# Tuning a Helical Minibinder Against a YbaB/EbfC Family Protein

The target is a YbaB/EbfC DNA-binding family protein from Pseudonocardiaceae; the sequence used may be a single domain of it.

Target sequence: MFGEDLSRILDLGDPEEMARRLDELDRKMEQAQASYEQLEQVAEGMRITEVDPAGVTATVNVDGQVTELMTTPQITRLPAEQIGPTILACIVRAQSRIADRYREAAEQTGSDDDMTRHVIESYRQRYPAPEPETPKPDGTRTLKLGQLEDD

The binder is a 94-residue helical minibinder, and its third and fourth helices supply most of the contacts.

Starting binder sequence: SLSKKEENKEAYNSLKRLIEELRNNGSGISADDAIEILEEVVKELKEISPEIAEFLSKLLDAIKNDDEIDEEEKIEMLIKLAKFLAFIFKVFMR

Backbone model:
């Protein structure tokens, strides 16, 4: 979007045409800036909370920082060696939701453009969605075969 | 990281200051001096978006070298470019 406008500007040899194209870019930028300011206010207040049924609640902010971490007595039902990994998985799941929450905020504030898409993709690379865990390896083989044969 | 986020914030603040100086008709910065500052900022953008940095570098060269663009016209174009750069760095401060 903005890169396309810049390309049009660079292909001009006429100073007056360049000035007009820069004015057009400036007006589009003023509109985008207002929407972006609203997006930033939403992002600054963003809190993403994930609850694990094993008794973990984790909250992260838009920067991926853990701002709250709570447990209930249910966590002590896990083997000791599983408590840390369960807490970490809860935090990772909370962080993995940042990209979608930011995208929703960008859509709500009218800031869904190529630049905010870059930010969203950066979130997805930093905080990728975890793969769903299967209980045992055998399930994936059966599911794939059943899906194909049922067709 | 924090150091990259601080660099982007520093670039944003520098651009805001440059825009203020460019709008100051009585004691403002010259177009040539503003271009040098903007060229340095565009180098920093290269790490974020090489394609946009290349386009902006070429545009700055065109403004700098065009004898038919007078000083006031150059300053008006440079204000718009500085505003565009400031917006980019503000978005990428996230």
């Amino acid at each position: 979007m903005f890169g396309e406008d810049l390309s049009r500007i660079l292909d001009l040899g006429d100073p007056e045409e360049m000035a007009r194209r820069l004015d057009e870019l400036d007006r589009k930028m003023e509109q985008a800036q207002a929407s972006y300011e609203q997006l930033e206010q939403v992002a600054e207040g963003m809190r993403i909370t994930e609850v694990d049924p094993a008794g973990v609640t984790a909250t992260v902010n838009v920067d991926g920082q853990v701002t709250e971490l709570m447990t209930t007595p249910q966590i002590t039902r896990l083997p000791a060696e599983q408590i840390g990994p369960t807490i970490l998985a809860c935090i990772v799941r909370a962080q993995s939701r940042i990209a979608d929450r930011y995208r929703e905020a960008a859509e709500q504030t009218g800031s869904d453009d190529d630049m905010t898409r870059h930010v969203i993709e950066s979130y997805r690379q930093r905080y990728p969605a975890p793969e769903p865990e299967t209980p045992k390896p055998d399930g994936t083989r059966t599911l794939k075969l059943g899906q194909l044969e049922d067709d | 990281s924090l150091s990259k986020k601080e660099e982007n914030k520093e670039a944003y603040n520098s651009l805001k200051r440059l825009i203020e100086e460019l709008r100051n008709n009585g004691s403002g910065i010259s177009a040539d001096d503003a271009i040098e500052i903007l060229e340095e900022v565009v180098k920093e953008l290269k790490e974020i978006s090489p394609e946009i940095a290349e386009f902006l570098s070429k545009l700055l060269d065109a403004i700098k070298n065009d004898d038919e663009i007078d000083e006031e016209e150059k300053i008006e174009m440079l204000i718009k470019l500085a505003k565009f750069l400031a917006f980019i760095f503000k978005v990428f401060m996230r």

The chemical problem is a mixed surface. The target offers greasy side chains, among them F2, L6, L10, M18, L22, M29 and M115, and sets acids such as D23, D26, E30, E37 and E40 close by. A binder has to bury oil against oil without stranding a charge, and has to answer the acids without wasting greasy surface. At each position, the question is which of these demands matters more.

Every structure here is a computed model, and every binding outcome is a prediction drawn from such models, not a laboratory measurement. Each mutant is built from the running best and takes its place only if it is predicted to bind better. Before reading each outcome, try to guess it from the contacts.

## 1. M77->E with V91->M

Both replacements sit on the binder's helix 4. M77 lies against the target's M18, A19 and L22, while V91 touches Y36 and M115. The mutant gets a negative charge at 77 and a longer greasy side chain at 91.

This pair is expected to hurt binding, so the running best is unchanged. The model offers no trustworthy placement for either new side chain. A charge set among greasy neighbors at 77 is a plausible cost, but the share due to V91->M can't be separated.

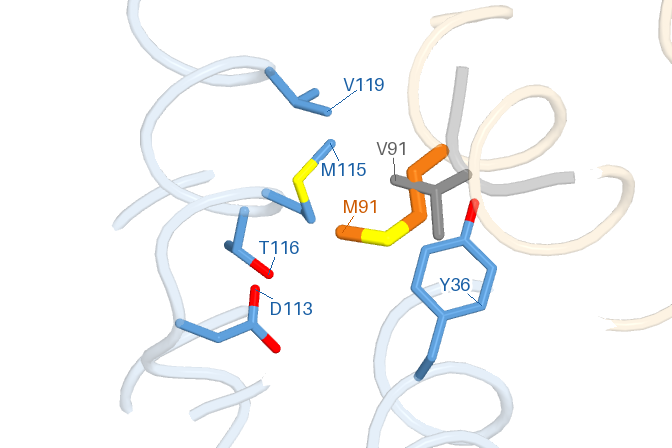
V91->M in close-up, with the old side chain gray, the new one orange, and target residues including Y36 and M115 blue. Throughout, dashed lines are the polar contacts of just the one model drawn; some don't hold up in repeat predictions, and the text doesn't count them.

## 2. K83->Y with I88->M

K83, on helix 4, forms salt bridges with the target's D26 and E30 and lies along M29. I88, further down the same helix, rests on M115. One replacement swaps a positive charge for an aromatic ring; the other swaps one greasy side chain for another.

The prediction goes against this mutant: it is expected to hurt, and the running best stays. Its new contacts can't be read with confidence. Tyrosine carries no positive charge to pair with D26 and E30, which may explain the loss, though I88->M could contribute.

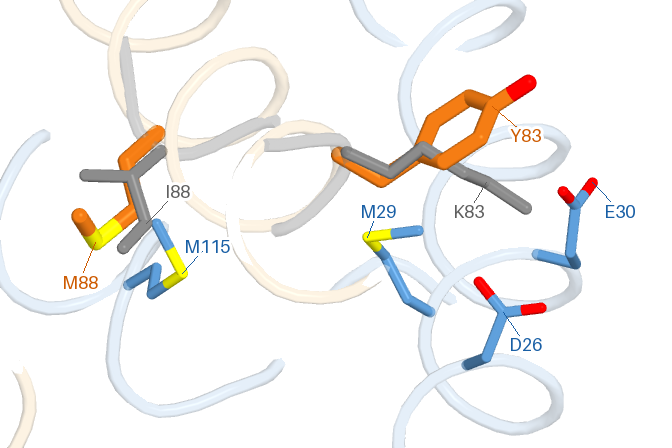
K83->Y and I88->M laid onto the earlier design's pose, with target residues D26, M29, E30 and M115.

## 3. K83->I

Here position 83 changes alone. The running best still has K83 bridging to D26 and E30 and touching M29, and the replacement is a purely greasy isoleucine.

On its own, K83->I is expected to hurt, and it is not carried forward. Again the modeled position of the new side chain is too uncertain to describe. Isoleucine might suit M29, but it cannot answer two acids, and that is the likely reason for the drop.

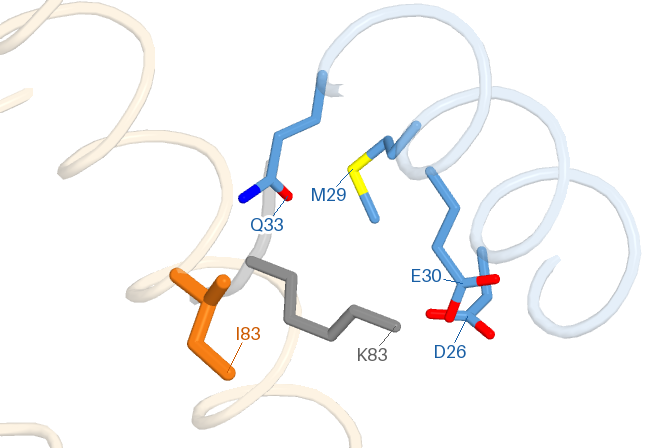
K83->I in close-up, with target residues D26, M29, E30 and Q33.

## 4. K80->F with K90->V

Two helix 4 lysines are replaced together. K80 makes a salt bridge with the target's D23 and also lies against L22 and D26. K90 makes a salt bridge with E37 and touches Y36, to which its backbone also hydrogen-bonds.

Binding is expected to be hurt badly, and the running best holds. No dependable contacts can be assigned to F80 or V90. Both replacements remove a positive charge that faced an acid, so lost charge pairing is the probable cause, with no way to divide it between the two sites.

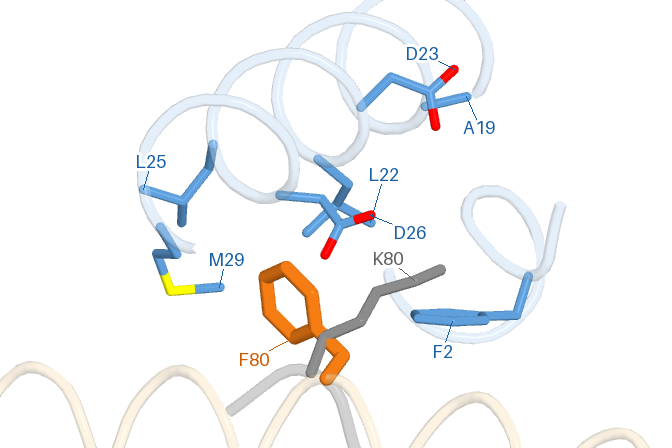
K80->F in close-up, with target residues including L22, D23 and D26.

## 5. A62->K

A62 sits on helix 3 and makes no steady contact with the target. The replacement puts a long, positively charged side chain where there was only a methyl group.

This one is expected to help, and K62 joins the running best. The new lysine side chain hydrogen-bonds to the backbone of the target's L12. Because nothing else changed, the gain belongs to this replacement, and the likely reason is that a longer, polar side chain reaches a partner alanine could not.

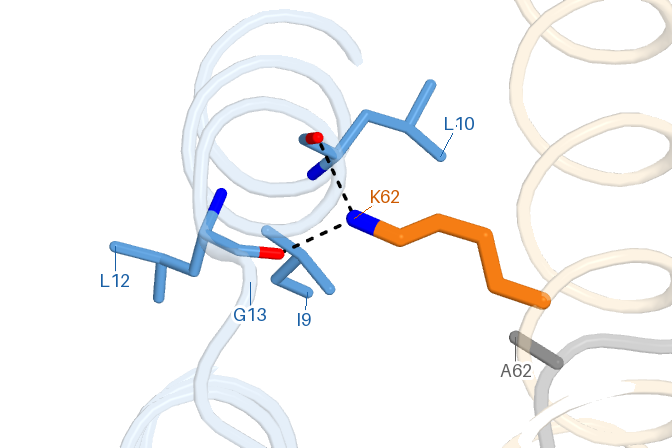
A62->K in close-up, with target residues I9, L10, L12 and G13.

## 6. F87->D

F87, on helix 4, is in the thick of the interface, touching the target's F2, M29, A32, Q33, Y36 and M115. The replacement is small and negatively charged.

The mutant is expected to hurt binding severely, and F87 stays. D87 keeps contact with Q33 alone. The damage spreads: K83 loses its salt bridge with D26 and its contact with M29, K80 lets go of L22, and the binder's E51 ends up near D114, another negative charge. New contacts from I52 to M115 and from F55 to L25 do not make up for this. A short, charged side chain probably cannot fill the role of a large greasy ring here.

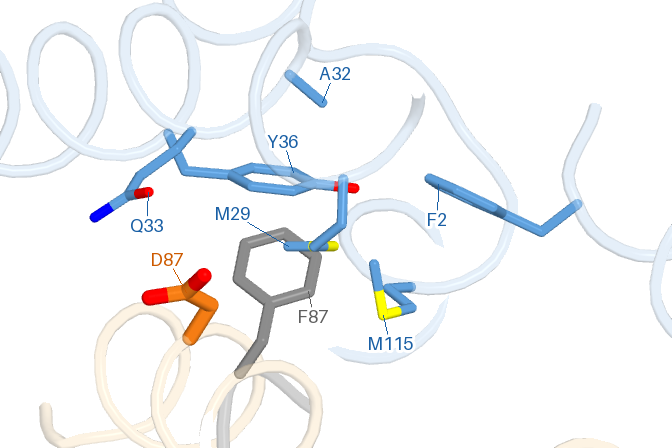
F87->D in close-up, with target residues F2, M29, A32, Q33, Y36 and M115.

## 7. L59->E

L59 is on helix 3, where it touches the target's I9 and M18. The replacement is similar in length but negatively charged.

A large loss is predicted: L59->E is expected to hurt, and the running best keeps its leucine. The model does not settle on a reliable position for E59. The simplest inference is that a charge is poorly suited to a spot between two greasy residues.

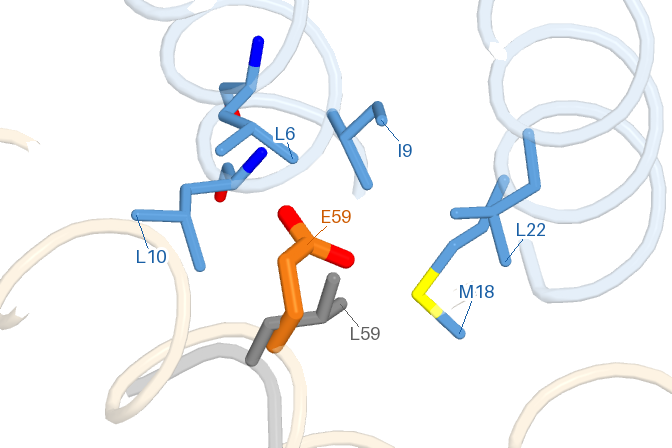
L59->E laid onto the earlier design's pose, with target residues L6, I9, L10, M18 and L22.

## 8. K62->Q with F92->R

K62 hydrogen-bonds to the backbone of L12. F92, near the end of helix 4, touches the target's M115, H118 and V119. The mutant has a neutral polar side chain at 62 and a positively charged one at 92.

Together they are expected neither to help nor to hurt, so the running best remains. Q62 keeps the hydrogen bond to L12's backbone and adds contact with M18. R92 hydrogen-bonds to H118 and stays against it, but gives up M115 and V119. Elsewhere, L59 gains L10 while F84 loses L25. Polar contacts may be offsetting lost greasy ones, though the pair can't show how each site fares alone.

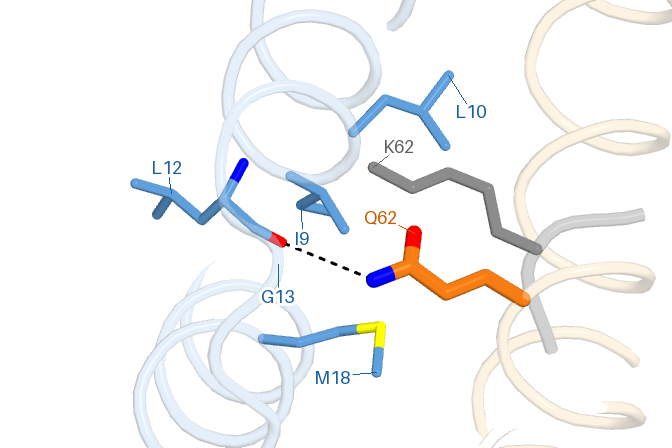
K62->Q in close-up, with target residues I9, L10, L12, G13 and M18.

## 9. E68->D

E68 sits in the loop between helices 3 and 4 and only grazes the target's P15. The replacement keeps the negative charge and shortens the side chain.

No real change is expected, and E68 is retained. D68 has the same marginal contact with P15. With the charge preserved and so little touching the target, there is not much here for binding to respond to.

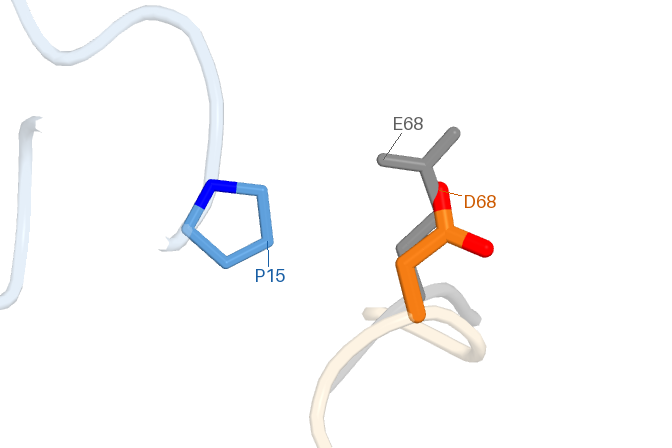
E68->D in close-up, with target residue P15.

## 10. V91->T

V91, on helix 4, touches the target's Y36 and M115. Threonine is close to valine in size but brings a hydroxyl group.

Despite the similar size, V91->T is expected to hurt, and valine stays in the running best. T91 still touches Y36 but no longer M115. The added polarity probably makes it a poorer neighbor for that greasy methionine.

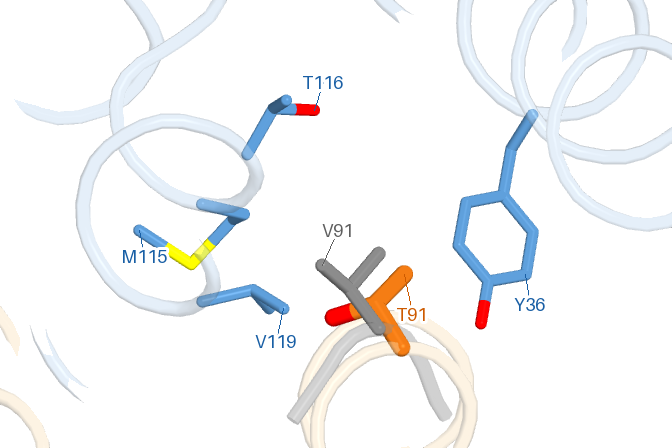
V91->T in close-up, with target residues Y36, M115, T116 and V119.

## 11. F55->L with F92->Y

F55, on helix 3, touches the target's L6 and L10. F92, on helix 4, touches M115, H118 and V119. One replacement trades a ring for a smaller greasy side chain; the other keeps the ring and adds a hydroxyl.

The pair is expected to help, and both replacements enter the running best. L55 holds L6 and L10 and adds G3, while Y92 keeps all three of its predecessor's contacts. L59 also gains L10, though F87 loses F2. Leucine's smaller size may fit this patch better, but the two changes arrive together and neither can claim the gain.

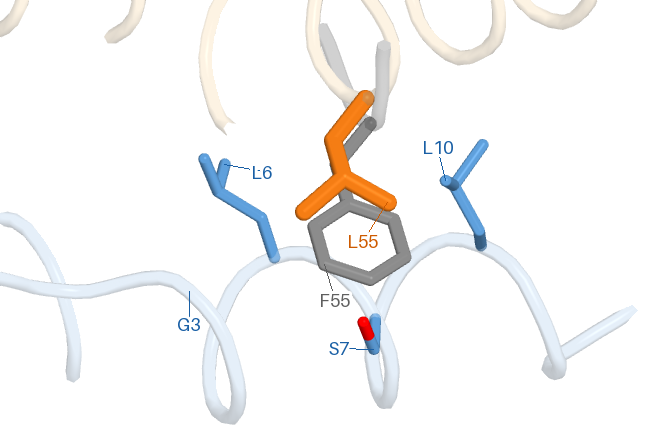
F55->L in close-up, with target residues G3, L6, S7 and L10.

## 12. F87->Y with R94->Y

In the running best, F87 touches M29, A32, Q33, Y36 and M115. R94, in the tail after helix 4, makes salt bridges with the target's E40 and D63, touches V62, Y102, V119 and Y123, and hydrogen-bonds through its backbone to R126. Both become tyrosine.

This mutant is expected to hurt binding by a wide margin, and neither replacement is kept. Y87 retains only M29 and M115, and Y94 touches Y36 alone. Losing the positive charge that faced E40 and D63 is a likely part of the cost, but the separate effect of F87->Y remains unknown.

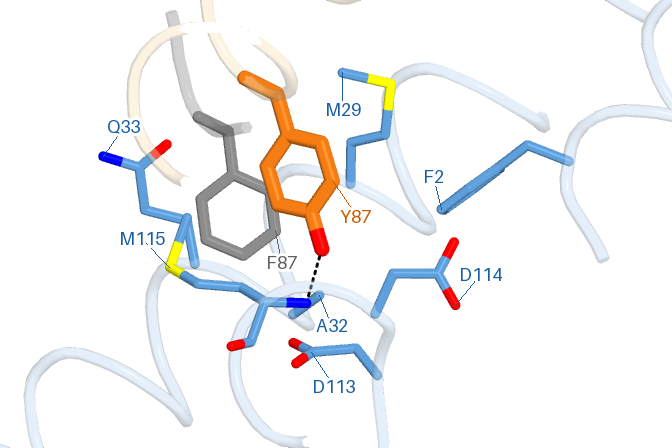
F87->Y in close-up, with target residues including M29, A32, Q33 and M115.

## 13. M77->Y with K80->F

M77 lies against the target's M18, A19 and L22. K80, one helical turn along, pairs with D23 and touches L22 and D26. Both positions receive aromatic side chains.

The pair is expected to hurt, leaving the running best as it was. Y77 keeps all of the methionine's contacts, and F80 touches L22, L25, D26 and M29. Nearby, L55 gains S7, but L59 loses I9 and L81 loses L22. F80 has more greasy contact than the lysine had, yet no charge for D23, and that missing salt bridge is a reasonable suspect.

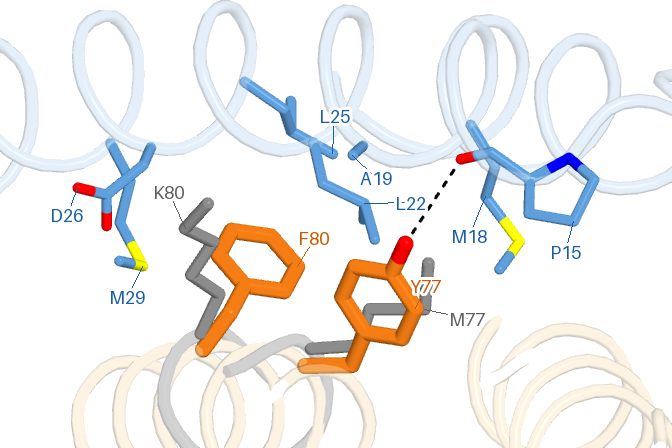
M77->Y and K80->F in close-up, with target residues including M18, A19, L22 and D26.

## 14. K62->Y with L81->E

K62 now hydrogen-bonds to the backbones of L10 and L12 and touches M18. L81, on helix 4, rests on the target's L22. The mutant has an aromatic ring at 62 and a negative charge at 81.

A heavy penalty is predicted: the pair is expected to hurt, and the running best survives. Y62 keeps M18 but neither hydrogen bond, and E81 finds no steady partner. Contacts also vanish between I52 and L6, L59 and I9, and I69 and P15. The lost hydrogen bonds and the lost greasy contact could both matter, in unknown proportion.

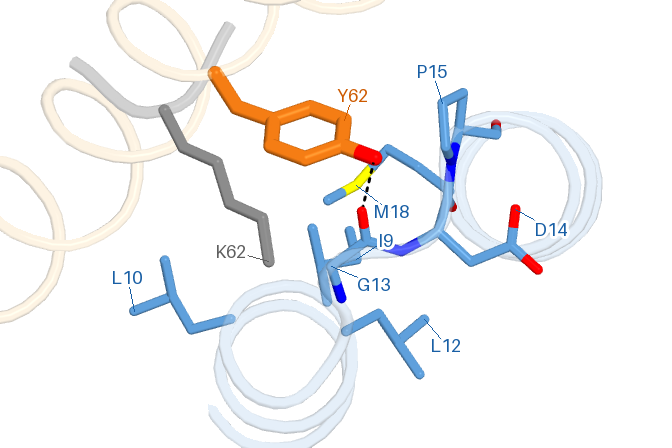
K62->Y in close-up, with target residues including L10, L12 and M18.

## 15. I52->K with F84->L

I52, on helix 3, touches the target's L6. F84, on helix 4, touches F2, L6 and M29. The first replacement turns a greasy side chain into a positively charged one; the second turns a ring into a smaller greasy side chain.

This mutant is expected to help, and it becomes the running best with both replacements. K52 forms a salt bridge with D114, and L84 keeps all three of the phenylalanine's contacts. L55 gains S7 and F87 gains F2, while L81 loses L22. The new pairing of opposite charges is a plausible contributor, but the trial does not isolate it from F84->L.

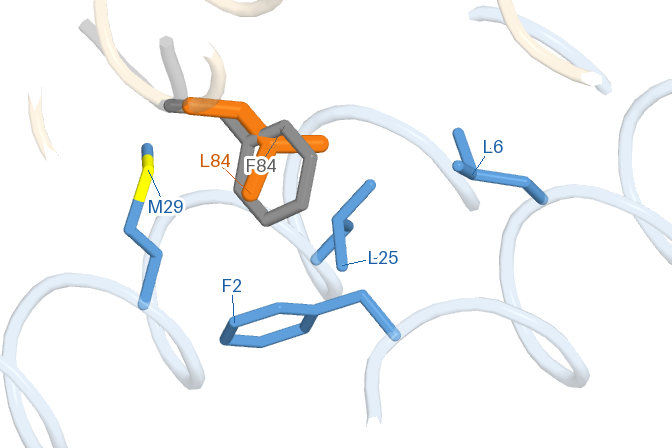
F84->L in close-up, with target residues F2, L6, L25 and M29.

## 16. L22->M with D66->F

The binder's own L22, on helix 1, has no steady contact with the target. D66, in the loop between helices 3 and 4, only brushes P15. The replacements are a different greasy side chain at 22 and a large aromatic one at 66.

Predicted binding is essentially level, expected neither to help nor to hurt, so the running best is not replaced. M22 still touches nothing on the target. F66 reaches P15 and M18, L59 gains M18 and E68 gains P15, but M77 loses M18. The contacts alone do not explain why the additions bring no benefit.

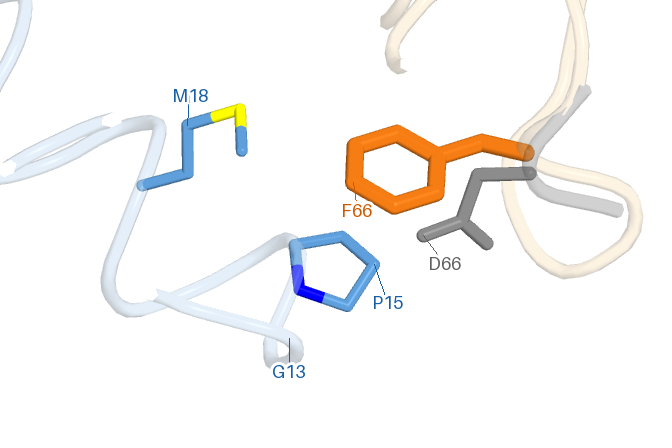
D66->F in close-up, with target residues G13, P15 and M18.

## The final design

The overall best is the mutant from trial 15. It carries I52->K, F55->L, A62->K, F84->L and F92->Y, and it is predicted to bind far better than the starting design.

Final binder sequence: SLSKKEENKEAYNSLKRLIEELRNNGSGISADDAIEILEEVVKELKEISPEKAELLSKLLDKIKNDDEIDEEEKIEMLIKLAKLLAFIFKVYMR

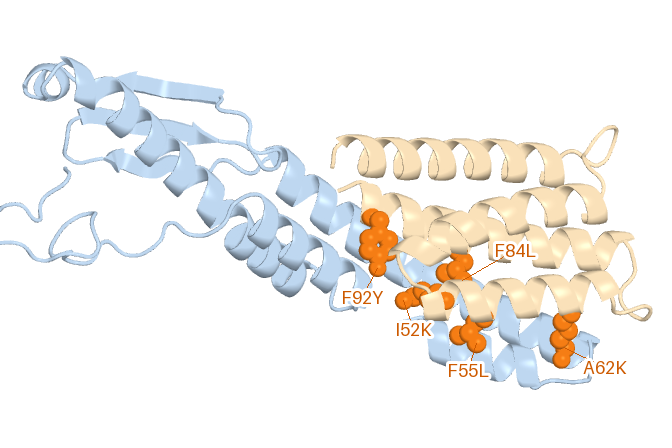
The whole final complex, with the target pale blue, the binder pale orange, and side chains that differ from the start shown as orange spheres.

## What this target wants from a binder

The predictions favor a greasy core along helices 3 and 4. Position 59 wants a greasy side chain facing I9 and L10, and a negative charge there is predicted to be very costly. Position 87 wants a large greasy ring among F2, M29, A32, Y36 and M115; aspartate fails badly in the models, while tyrosine was tried only alongside the loss of R94. Position 91 favors valine over threonine against Y36 and M115. Leucine serves at 55 and 84, though each arrived with a partner change. Methionine remains the choice at 77, where glutamate and tyrosine were tried only in losing pairs.

Around that core, the predictions favor positive charge facing the target's acids. Lysine at 83 is the best supported, since isoleucine alone is predicted to hurt. Lysine at 80, facing D23, and at 90, facing E37, and arginine at 94, facing E40 and D63, fit the same pattern, but only paired changes tested them. Lysine at 52 opposite D114 looks useful with the same caution.

Position 62 wants a side chain that can hydrogen-bond to the backbone around L12: lysine improves on alanine, and glutamine keeps that bond in a neutral pair. Position 92 accepts an aromatic ring against M115 and H118. The loop at 66 and 68, near P15, offers little leverage in the changes tried.

What to avoid, then, is a negative charge in the greasy core, or a greasy side chain where a lysine faces an acid, even when the newcomer gains contacts of its own.